# An antibody Fv against a Thermosipho archease

The starting design is an antibody Fv that sits across a helix and a neighbouring strand of an archease domain-containing protein from Thermosipho. All structures and binding changes described here are computational predictions, not experimental observations.

Target: MYREIDHTADIAFEIVNDTFLGLLEDILKIIHDTYKVENINCNIAKVQEYDIKENEDGVFDIVNDWIAAIELGYFPVKIEKDKKYKTTFCSYSKIEGETFKALTYHNLKIEKKANKLSIKVVFDI

Starting design: VH: QVQLVQSGAEVKKPGASVKVSCKAFGYSLTWALIHWVRQAPGQGLEWVGWINMNSGETNYAQKFQGRVTMTRDTSISTAYMELSRLRSDDTAVYYCARSFTQILVLYIWGQGTMVTVSS VL: DIQMTQSPSSVSASVGDRVTIACRASESIDDELNWYQQRPGKAPQLLIYAASNLRSGVPSRFSGSGSGTDFTLTINSLQPEDFATYYCQQNYTSTVTFGGGTKLEIK

Predicted starting complex, target first:
């Protein structure tokens, strides 16, 4: 679950979930809902594995990797964890929505509240 | 956002070795491929190989097998290329460049390191 | 290995001209063909990916086309900053192969 919050010249979201993977899945949904990418084609899906710590640096690194891949014609369609984190990318035809330049490190902090995890994410647009 | 910054120019004698570094700024290199590509004066681009920053796996062009060693230090987001038994025709600008592990599009390049091999 | 052949090796043109550069792969690479621009004394920079998609910030006078084995880079209405060397590169395999380059010179 996520919601947009007010911020100065950037766009920010607050995210609450039970797990670290859930936080990443919600960020992926933000990207999906913002970019509004068309004609996703998974016939030639690509995979990127990540050996990250489950902390703010891990979120920063994975999400900025997603943004970079989208600029090269590959949209992240799934994030999963087995032993390592893994993003599946598929090709797409065009972007109908807005895009992010980067996830910033500004106030990027994971907090635990009542057995849930929360994070504020701030994107440059 | 991401920049690759390479070590400075080197002048070497034939038979020596050179080690060039490539440091990433912005976000971590721990899952990327770092490619090394060289360009002799007035010539085209020649791929030397890549290193997987996550696993340490390498893939070298056949021409460089036995003379090149690529390493990385993930704690400082740095890749290295060492070329041994240098000869005059190894004189070139050596570039590092970043790609994804399955999408070998070289979308970020370092500034290049001039390596001159002369008597 | 997949061989990449570029033609011509050089071309002289004037500002405002239309230029077409060809790249041929020795076997099918689907659309996994990238174009790079290298200005004198600078590192190469990605121009086009997946045969036809302009990288963000690349002027619309550049276009790429092709699939399979035959690919084309077209520059409509050349500008002074377009005089550079252009390289194609395949990313169909786990290795990298560049074309030999095409030098675009001012006439």
């Amino acid at each position: 679950m996520y919601r947009e919050i007010d911020h100065t010249a950037d766009i920010a979201f607050e995210i609450v979930n039970d797990t670290f993977l859930g936080l990443l899945e919600d960020i992926l949904k933000i990207i999906h809902d913002t970019y509004k990418v068309e004609n996703i084609n998974c016939n030639i899906a690509k995979v990127q594995e990540y050996d990250i710590k489950e902390n703010e640096d891990g979120v920063f690194d994975i999400v900025n990797d997603w943004i970079a891949a989208i600029e090269l014609g590959y949209f992240p369609v799934k994030i999963e964890k087995d032993k390592k984190y893994k993003t599946t990318f598929c090709s797409y035809s065009k972007i109908e929505g807005e895009t992010f330049k980067a996830l910033t490190y500004h106030n990027l902090k994971i907090e635990k509240k009542a057995n849930k995890l929360s994070i504020k994410v701030v994107f440059d647009i | 956002q991401v920049q690759l910054v390479q070590s400075g120019a080197e002048v070497k004698k034939p038979g020596a070795s050179v080690k060039v570094s490539c440091k990433a700024f912005g976000y971590s290199l721990t899952w990327a491929l770092i490619h090394w590509v060289r360009q002799a004066p007035g010539q085209g681009l020649e791929w030397v190989g890549w290193i997987n920053m996550n696993s340490g796996e390498t893939n070298y062009a056949q021409k460089f097998q036995g003379r090149v060693t690529m390493t990385r230090d993930t704690s400082i987001s740095t890749a290295y290329m060492e070329l041994s038994r240098l000869r005059s025709d190894d004189t070139a600008v050596y570039y590092c460049a970043r790609s994804f592990t399955q999408i070998l599009v070289l979308y970020i390049w370092g500034q290049g390191t001039m390596v001159t091999v002369s008597s | 290995d997949i061989q990449m052949t570029q033609s011509p090796s050089s071309v002289s043109a004037s500002v405002g001209d239309r230029v077409t550069i060809a790249c041929r792969a020795s076997e099918s690479i689907d659309d996994e063909l990238n174009w790079y621009q290298q200005r004198p004394g600078k590192a190469p920079q990605l121009l086009i990916y997946a045969a036809s998609n302009l990288r963000s910030g690349v002027p619309s006078r550049f276009s790429g086309s092709g699939s399979g084995t035959d690919f084309t880079l077209t520059i409509n209405s050349l500008q002074p900053e377009d005089f550079a060397t252009y390289y194609c590169q395949q990313n169909y395999t786990s290795t990298v192969t560049f074309g030999g380059g095409t030098k675009l010179e001012i006439k």

Numbering is sequential along each chain. Antibody residues carry the prefix VH or VL; all others belong to the target.

CDR-H3 spans the site, with VH F100 against the helix at D65, A68, A69 and L72, and VH T101 and VH Q102 hydrogen-bonded to the strand at Q48 and V47. In CDR-H1, VH W31 lies against Q48, Y50 and D65. VL Y49 covers the end of the helix. Each candidate is made from, and compared with, the best design so far, called the template.

## The heavy-chain loops

Candidate 1 combines VH S28D and VH T101V. The CDR-H1 serine grazes D61, while the threonine bonds to Q48 through both backbone and side chain. Predicted affinity falls. The aspartate brings a negative charge close to D61, and the valine hardly reaches Q48. Repulsion and a looser hold on the strand may both contribute.

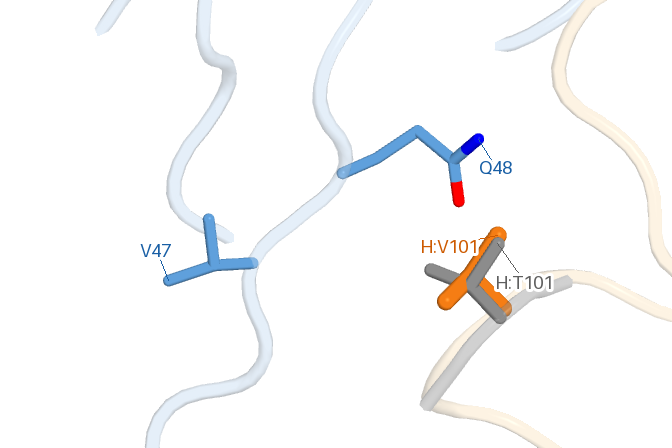
VH T101V beside V47 and Q48, with the old side chain gray, the new one orange and target residues blue. These views use one predicted model apiece and draw its polar contacts as dashes; a bond that most other predictions lack is treated as absent in the text.

Candidate 2 enlarges two CDR-H3 aromatics through VH F100Y and VH Y107W. The phenylalanine lies along the helix, and the tyrosine rests on L72. By the model, this variant is far less likely to bind. It cannot be placed reliably on the target, so crowding against the helix is only a conjecture.

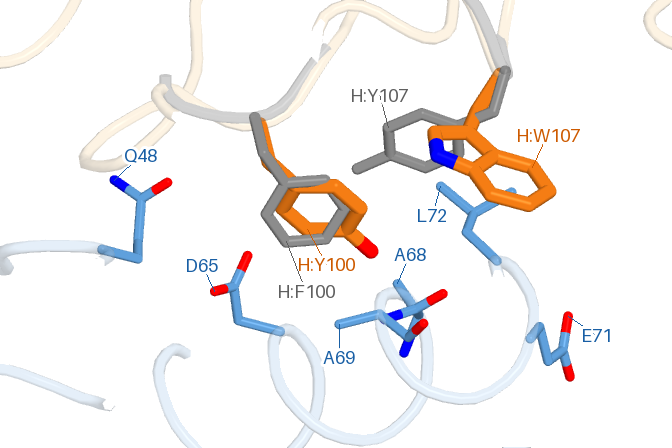
VH F100Y and VH Y107W laid onto the template's pose, near Q48, D65, A68, A69, E71 and L72.

Candidate 3 makes VH L29N in CDR-H1 and VL T95P in CDR-L3, where neither original residue keeps contact with the target. The pair is predicted to improve binding and enters the template. The new residues also stay clear, but VH N54 gains a hydrogen bond to K84 and VH R98 a salt bridge with D65, while VH T101 loses its side-chain bond to Q48. Any benefit is probably indirect, perhaps through loop shape.

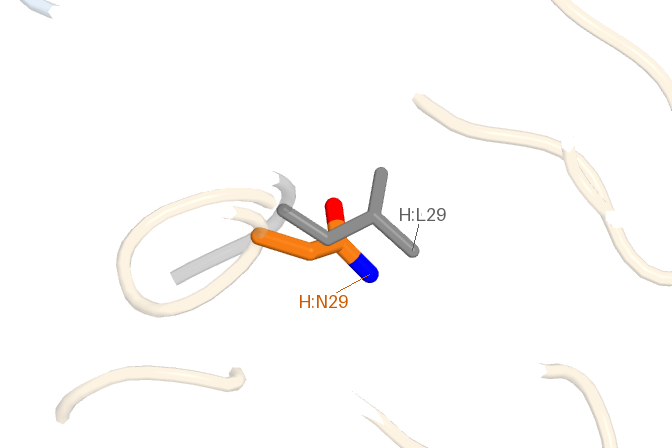
VH L29N, with no target residue near enough to draw.

## Along the helix and its neighbouring strand

Candidate 4 carries VL Y49R and VL R55L. The framework tyrosine covers E71, L72 and G73 and bonds to the E71 backbone; the CDR-L2 arginine has no lasting contact. Predicted affinity rises, and both changes are kept. VL R49 preserves the backbone bond and the L72 contact, VL L55 settles against E71, and the VL S56 backbone bonds to E71. VH Y107 also reaches A68. A closer fit around the helix end is the likely cause.

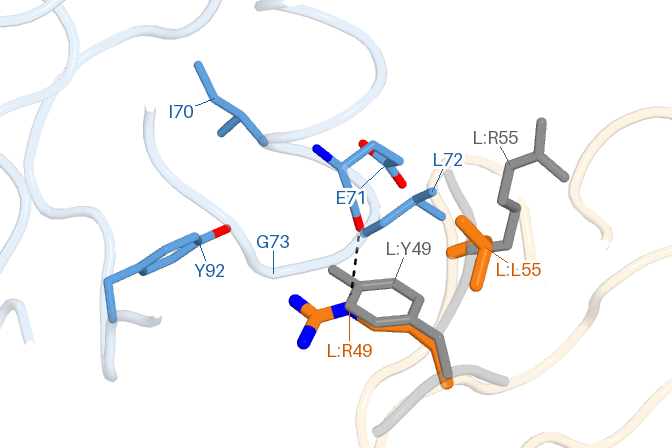
VL Y49R and VL R55L beside I70, E71, L72, G73 and Y92.

Candidate 5 pairs VH S28R with VH F100L. In the template, the serine backbone bonds to D61, and the phenylalanine touches Q48 as well as the helix. The changes are predicted to impair binding severely. Although the arginine forms salt bridges with D57 and D61, the leucine falls short of Q48 and D65. The pose shifts, and VH W31 loses its bonds to those same residues, suggesting that the phenyl ring helps to seat it.

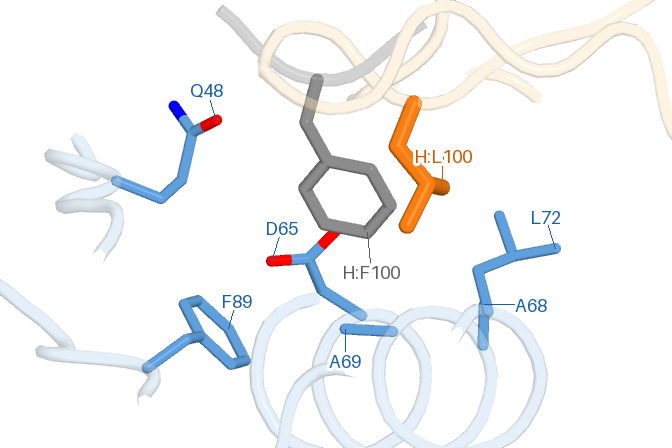
VH F100L among Q48, D65, A68, A69, L72 and F89.

Candidate 6 introduces VH Q102F and the reversion VL R49Y. The glutamine lies against K46 and V47 and bonds to the V47 backbone; the arginine holds E71 and L72. The model makes binding less likely. The phenylalanine meets K46, Y74 and F89 but cannot supply that bond, and VH T101 loses its own bond to V47. Since the tyrosine still engages the helix end, the strand may be where the cost lies.

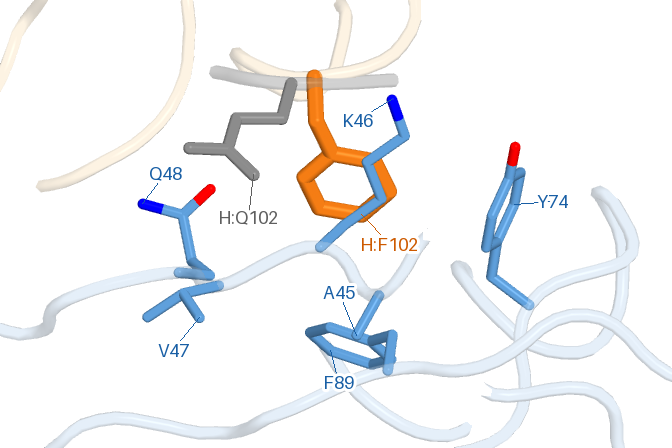
VH Q102F near K46, V47, Q48, Y74 and F89.

In candidate 7, VH Y107K replaces a ring resting on A68 and L72, and VL S56R replaces a serine hydrogen-bonded to E71. Predicted affinity drops. The lysine keeps L72 and forms a salt bridge with E71, but the arginine only brushes E71 and K101, and VH T101 loses its V47 bond. The new ion pair apparently does not repay the lost packing and hydrogen bonds.

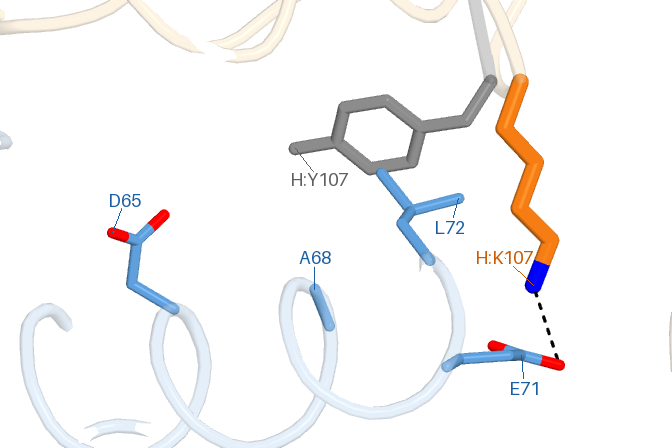
VH Y107K beside D65, A68, E71 and L72.

Candidate 8 alters adjacent residues with VH F100W and VH T101M. The phenylalanine stretches from Q48 to L72, and the threonine bonds to V47 and Q48. Predicted affinity falls steeply. The tryptophan bonds to D65 and extends to K46, Y74 and F89, but leaves A68. The methionine scarcely meets Q48, which VH W31 also releases. The added bulk probably disturbs the alignment with the strand.

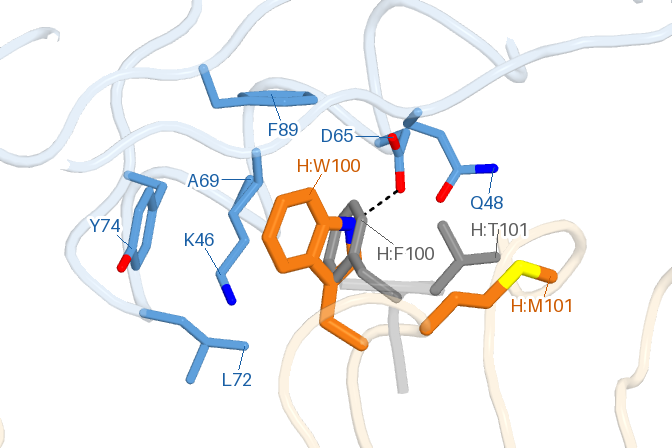
VH F100W and VH T101M among K46, Q48, D65, A69, L72, Y74 and F89.

Candidate 9 shortens two side chains through VH Y107T and VL R49Q. Both originals touch L72; the tyrosine also reaches A68, and the arginine the E71 backbone. Binding becomes much less likely in the model. Both replacements retain L72, but the threonine misses A68 and the glutamine bonds to the L72 backbone instead. Reduced reach may matter, even though VL N53 picks up a bond to E71.

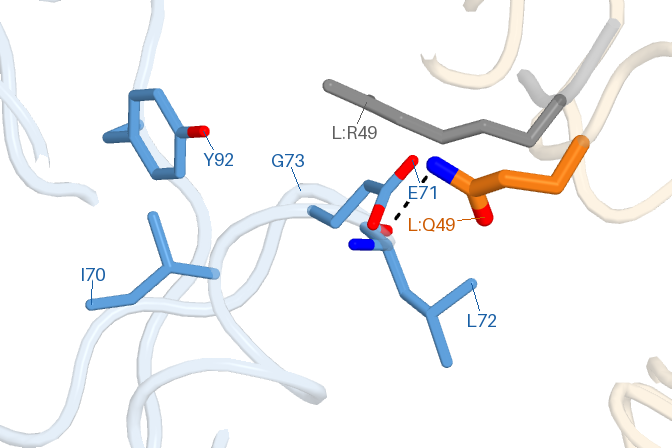
VL R49Q near I70, E71, L72, G73 and Y92.

## CDR-H1 and the flank of CDR-H3

Candidate 10 combines VH Y27M and VH V105I. The tyrosine lies against F60 and D61, and the valine against L72. These changes are predicted to improve binding, and the candidate becomes the template. The methionine retains only D61, while the isoleucine stays on L72. Its extra carbon may fill the space better, but the contacts do not clearly explain the gain.

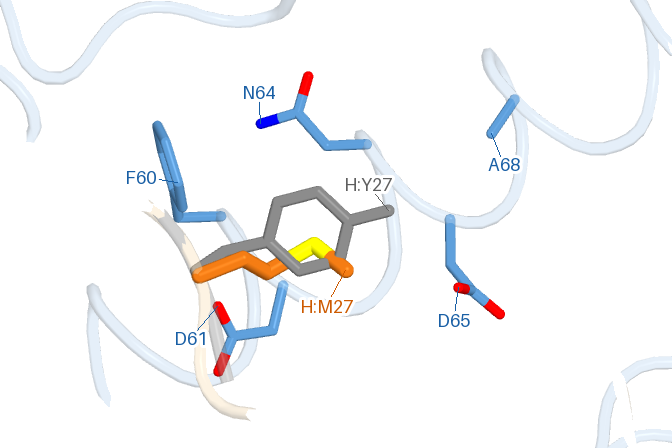
VH Y27M beside F60, D61, N64, D65 and A68.

Candidate 11 joins VH W31K to VL R49Y. The tryptophan now spreads over Q48, Y50, I52, D61 and D65, donating a hydrogen bond to D65; the arginine meets E71 and L72. A large fall in predicted affinity follows. The lysine forms a salt bridge with D61 and still touches Y50 and I52, but gives up D65. VL L55 and VL S56 also lose contacts with E71. A flexible chain is probably a poor substitute for the broad indole.

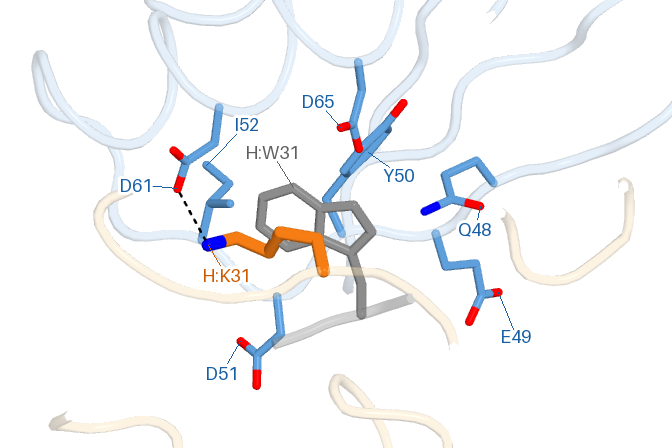
VH W31K among Q48, Y50, D51, I52, D61 and D65.

Candidate 12 adds charges through VH I103E and VH Y107R. The isoleucine sits against K46 and Y74, and the tyrosine against L72. By the model, the variant is far less likely to bind. The Fv adopts a different pose, with the arginine paired with D61 and the glutamate near the like-charged D124. Charged groups plausibly suit the original packing sites poorly, because burying them means shedding water.

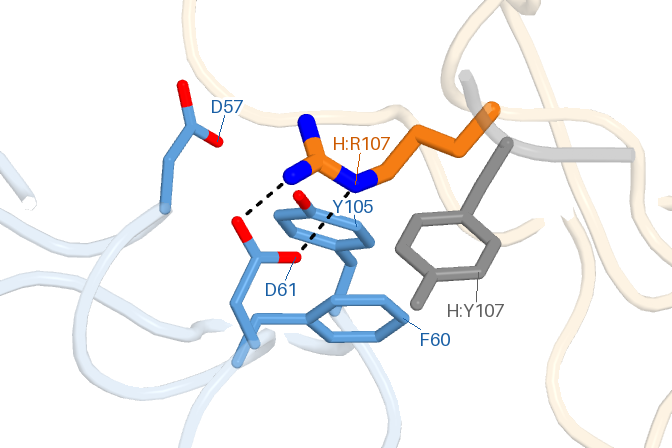
VH Y107R near target D57, F60, D61 and Y105, with the template laid onto the new pose.

Candidate 13 makes VH T101S and VH I103Y, changing the threonine bonded to V47 and Q48 and the isoleucine beside K46 and Y74. The pair is predicted to impair binding greatly. No dependable pose emerges to explain why. Both originals branch at the beta carbon, which may help shape the loop, although branching alone did not preserve the strand bonds in VH T101V.

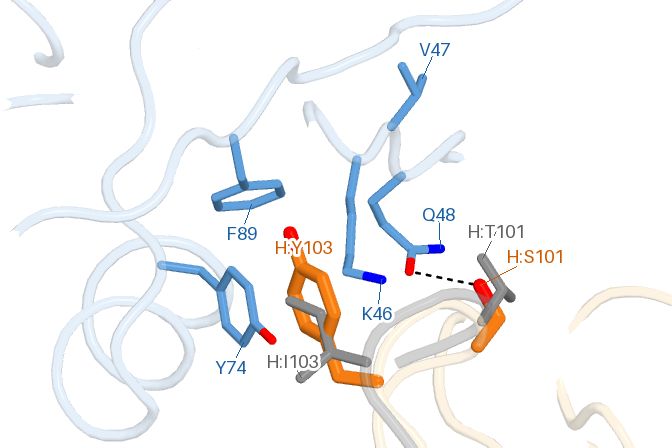
VH I103Y and VH T101S with K46, V47, Q48, Y74 and F89.

Candidate 14 carries VH I105Y and VL L55I, at positions touching L72 and E71 respectively. Predicted affinity falls sharply. In a shifted pose, the tyrosine skims target F60 and L103, the new isoleucine meets target Y105, and VH W31 leaves Q48 and Y50. The space beside L72 seems to accept valine or isoleucine but may be too tight for a ring.

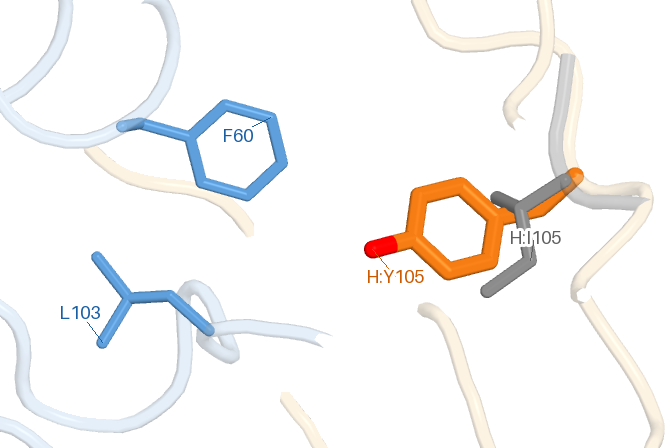
VH I105Y near target F60 and L103, with the template laid onto the new pose.

Candidate 15 pairs VH M27N with VH Y107F, where the template touches D61 and L72 respectively. The model finds it less likely to bind. Both contacts persist, and VH T30 even gains a bond to the D51 backbone, so the contacts leave this result unexplained.

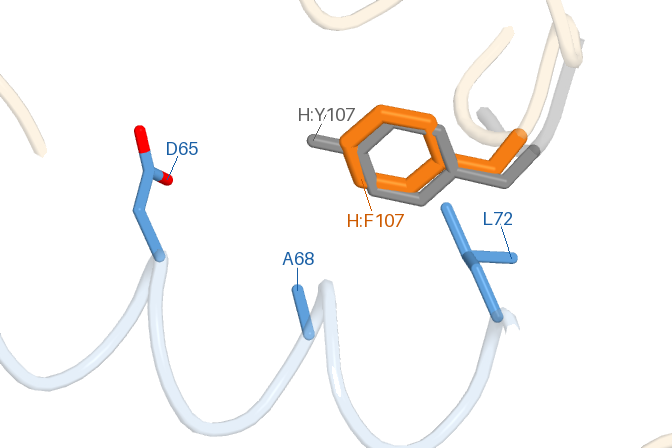
VH Y107F beside D65, A68 and L72.

Candidate 16 removes two side chains with VH W31G and VH I103G. The tryptophan bridges strand and helix, and the isoleucine covers K46 and Y74. Binding is predicted to be strongly impaired. VH G31 keeps only its backbone bond to Q48, and VH G103 hardly reaches Y74. VH Q102 also releases V47, and VH I105 leaves L72. Lost packing and more flexible loops are the likely causes.

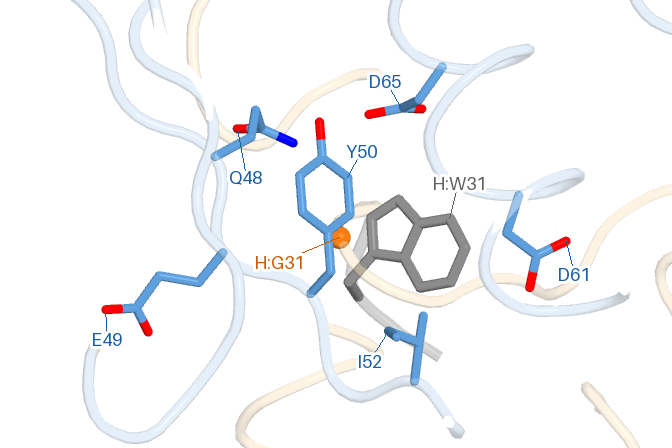
VH W31G among Q48, E49, Y50, I52, D61 and D65.

## The whole interface

Candidate 10 is the best of the series and, by the model, far more likely to bind than the starting design. It carries VH Y27M, VH L29N, VH V105I, VL Y49R, VL R55L and VL T95P.

Final design: VH: QVQLVQSGAEVKKPGASVKVSCKAFGMSNTWALIHWVRQAPGQGLEWVGWINMNSGETNYAQKFQGRVTMTRDTSISTAYMELSRLRSDDTAVYYCARSFTQILILYIWGQGTMVTVSS VL: DIQMTQSPSSVSASVGDRVTIACRASESIDDELNWYQQRPGKAPQLLIRAASNLLSGVPSRFSGSGSGTDFTLTINSLQPEDFATYYCQQNYTSPVTFGGGTKLEIK

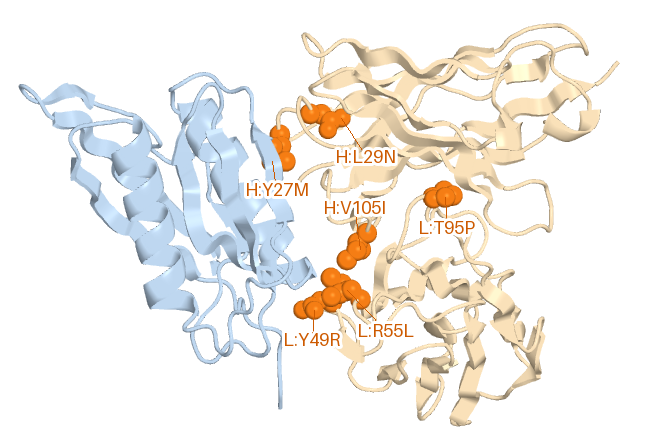
The final complex, with the target pale blue, the binder pale orange and side chains that differ from the start as orange spheres.

Because changes come in pairs, preferences at single positions remain inferences. The predictions favor an aromatic core bridging strand and helix: tryptophan at VH 31 and phenylalanine at VH 100. Beside it, they favor threonine at VH 101 and glutamine at VH 102 for hydrogen bonds along V47 and Q48, and isoleucine at VH 103 against K46 and Y74. VH R98 and VH N54 add polar contacts with D65 and K84.

Around E71 and L72, the favored set is a branched aliphatic residue at VH 105, tyrosine at VH 107, arginine at VL 49, leucine at VL 55 and serine at VL 56. The predictions argue against resizing the core aromatics, giving up hydrogen bonds to the strand, placing an acid beside D61, or trading close packing for a new salt bridge.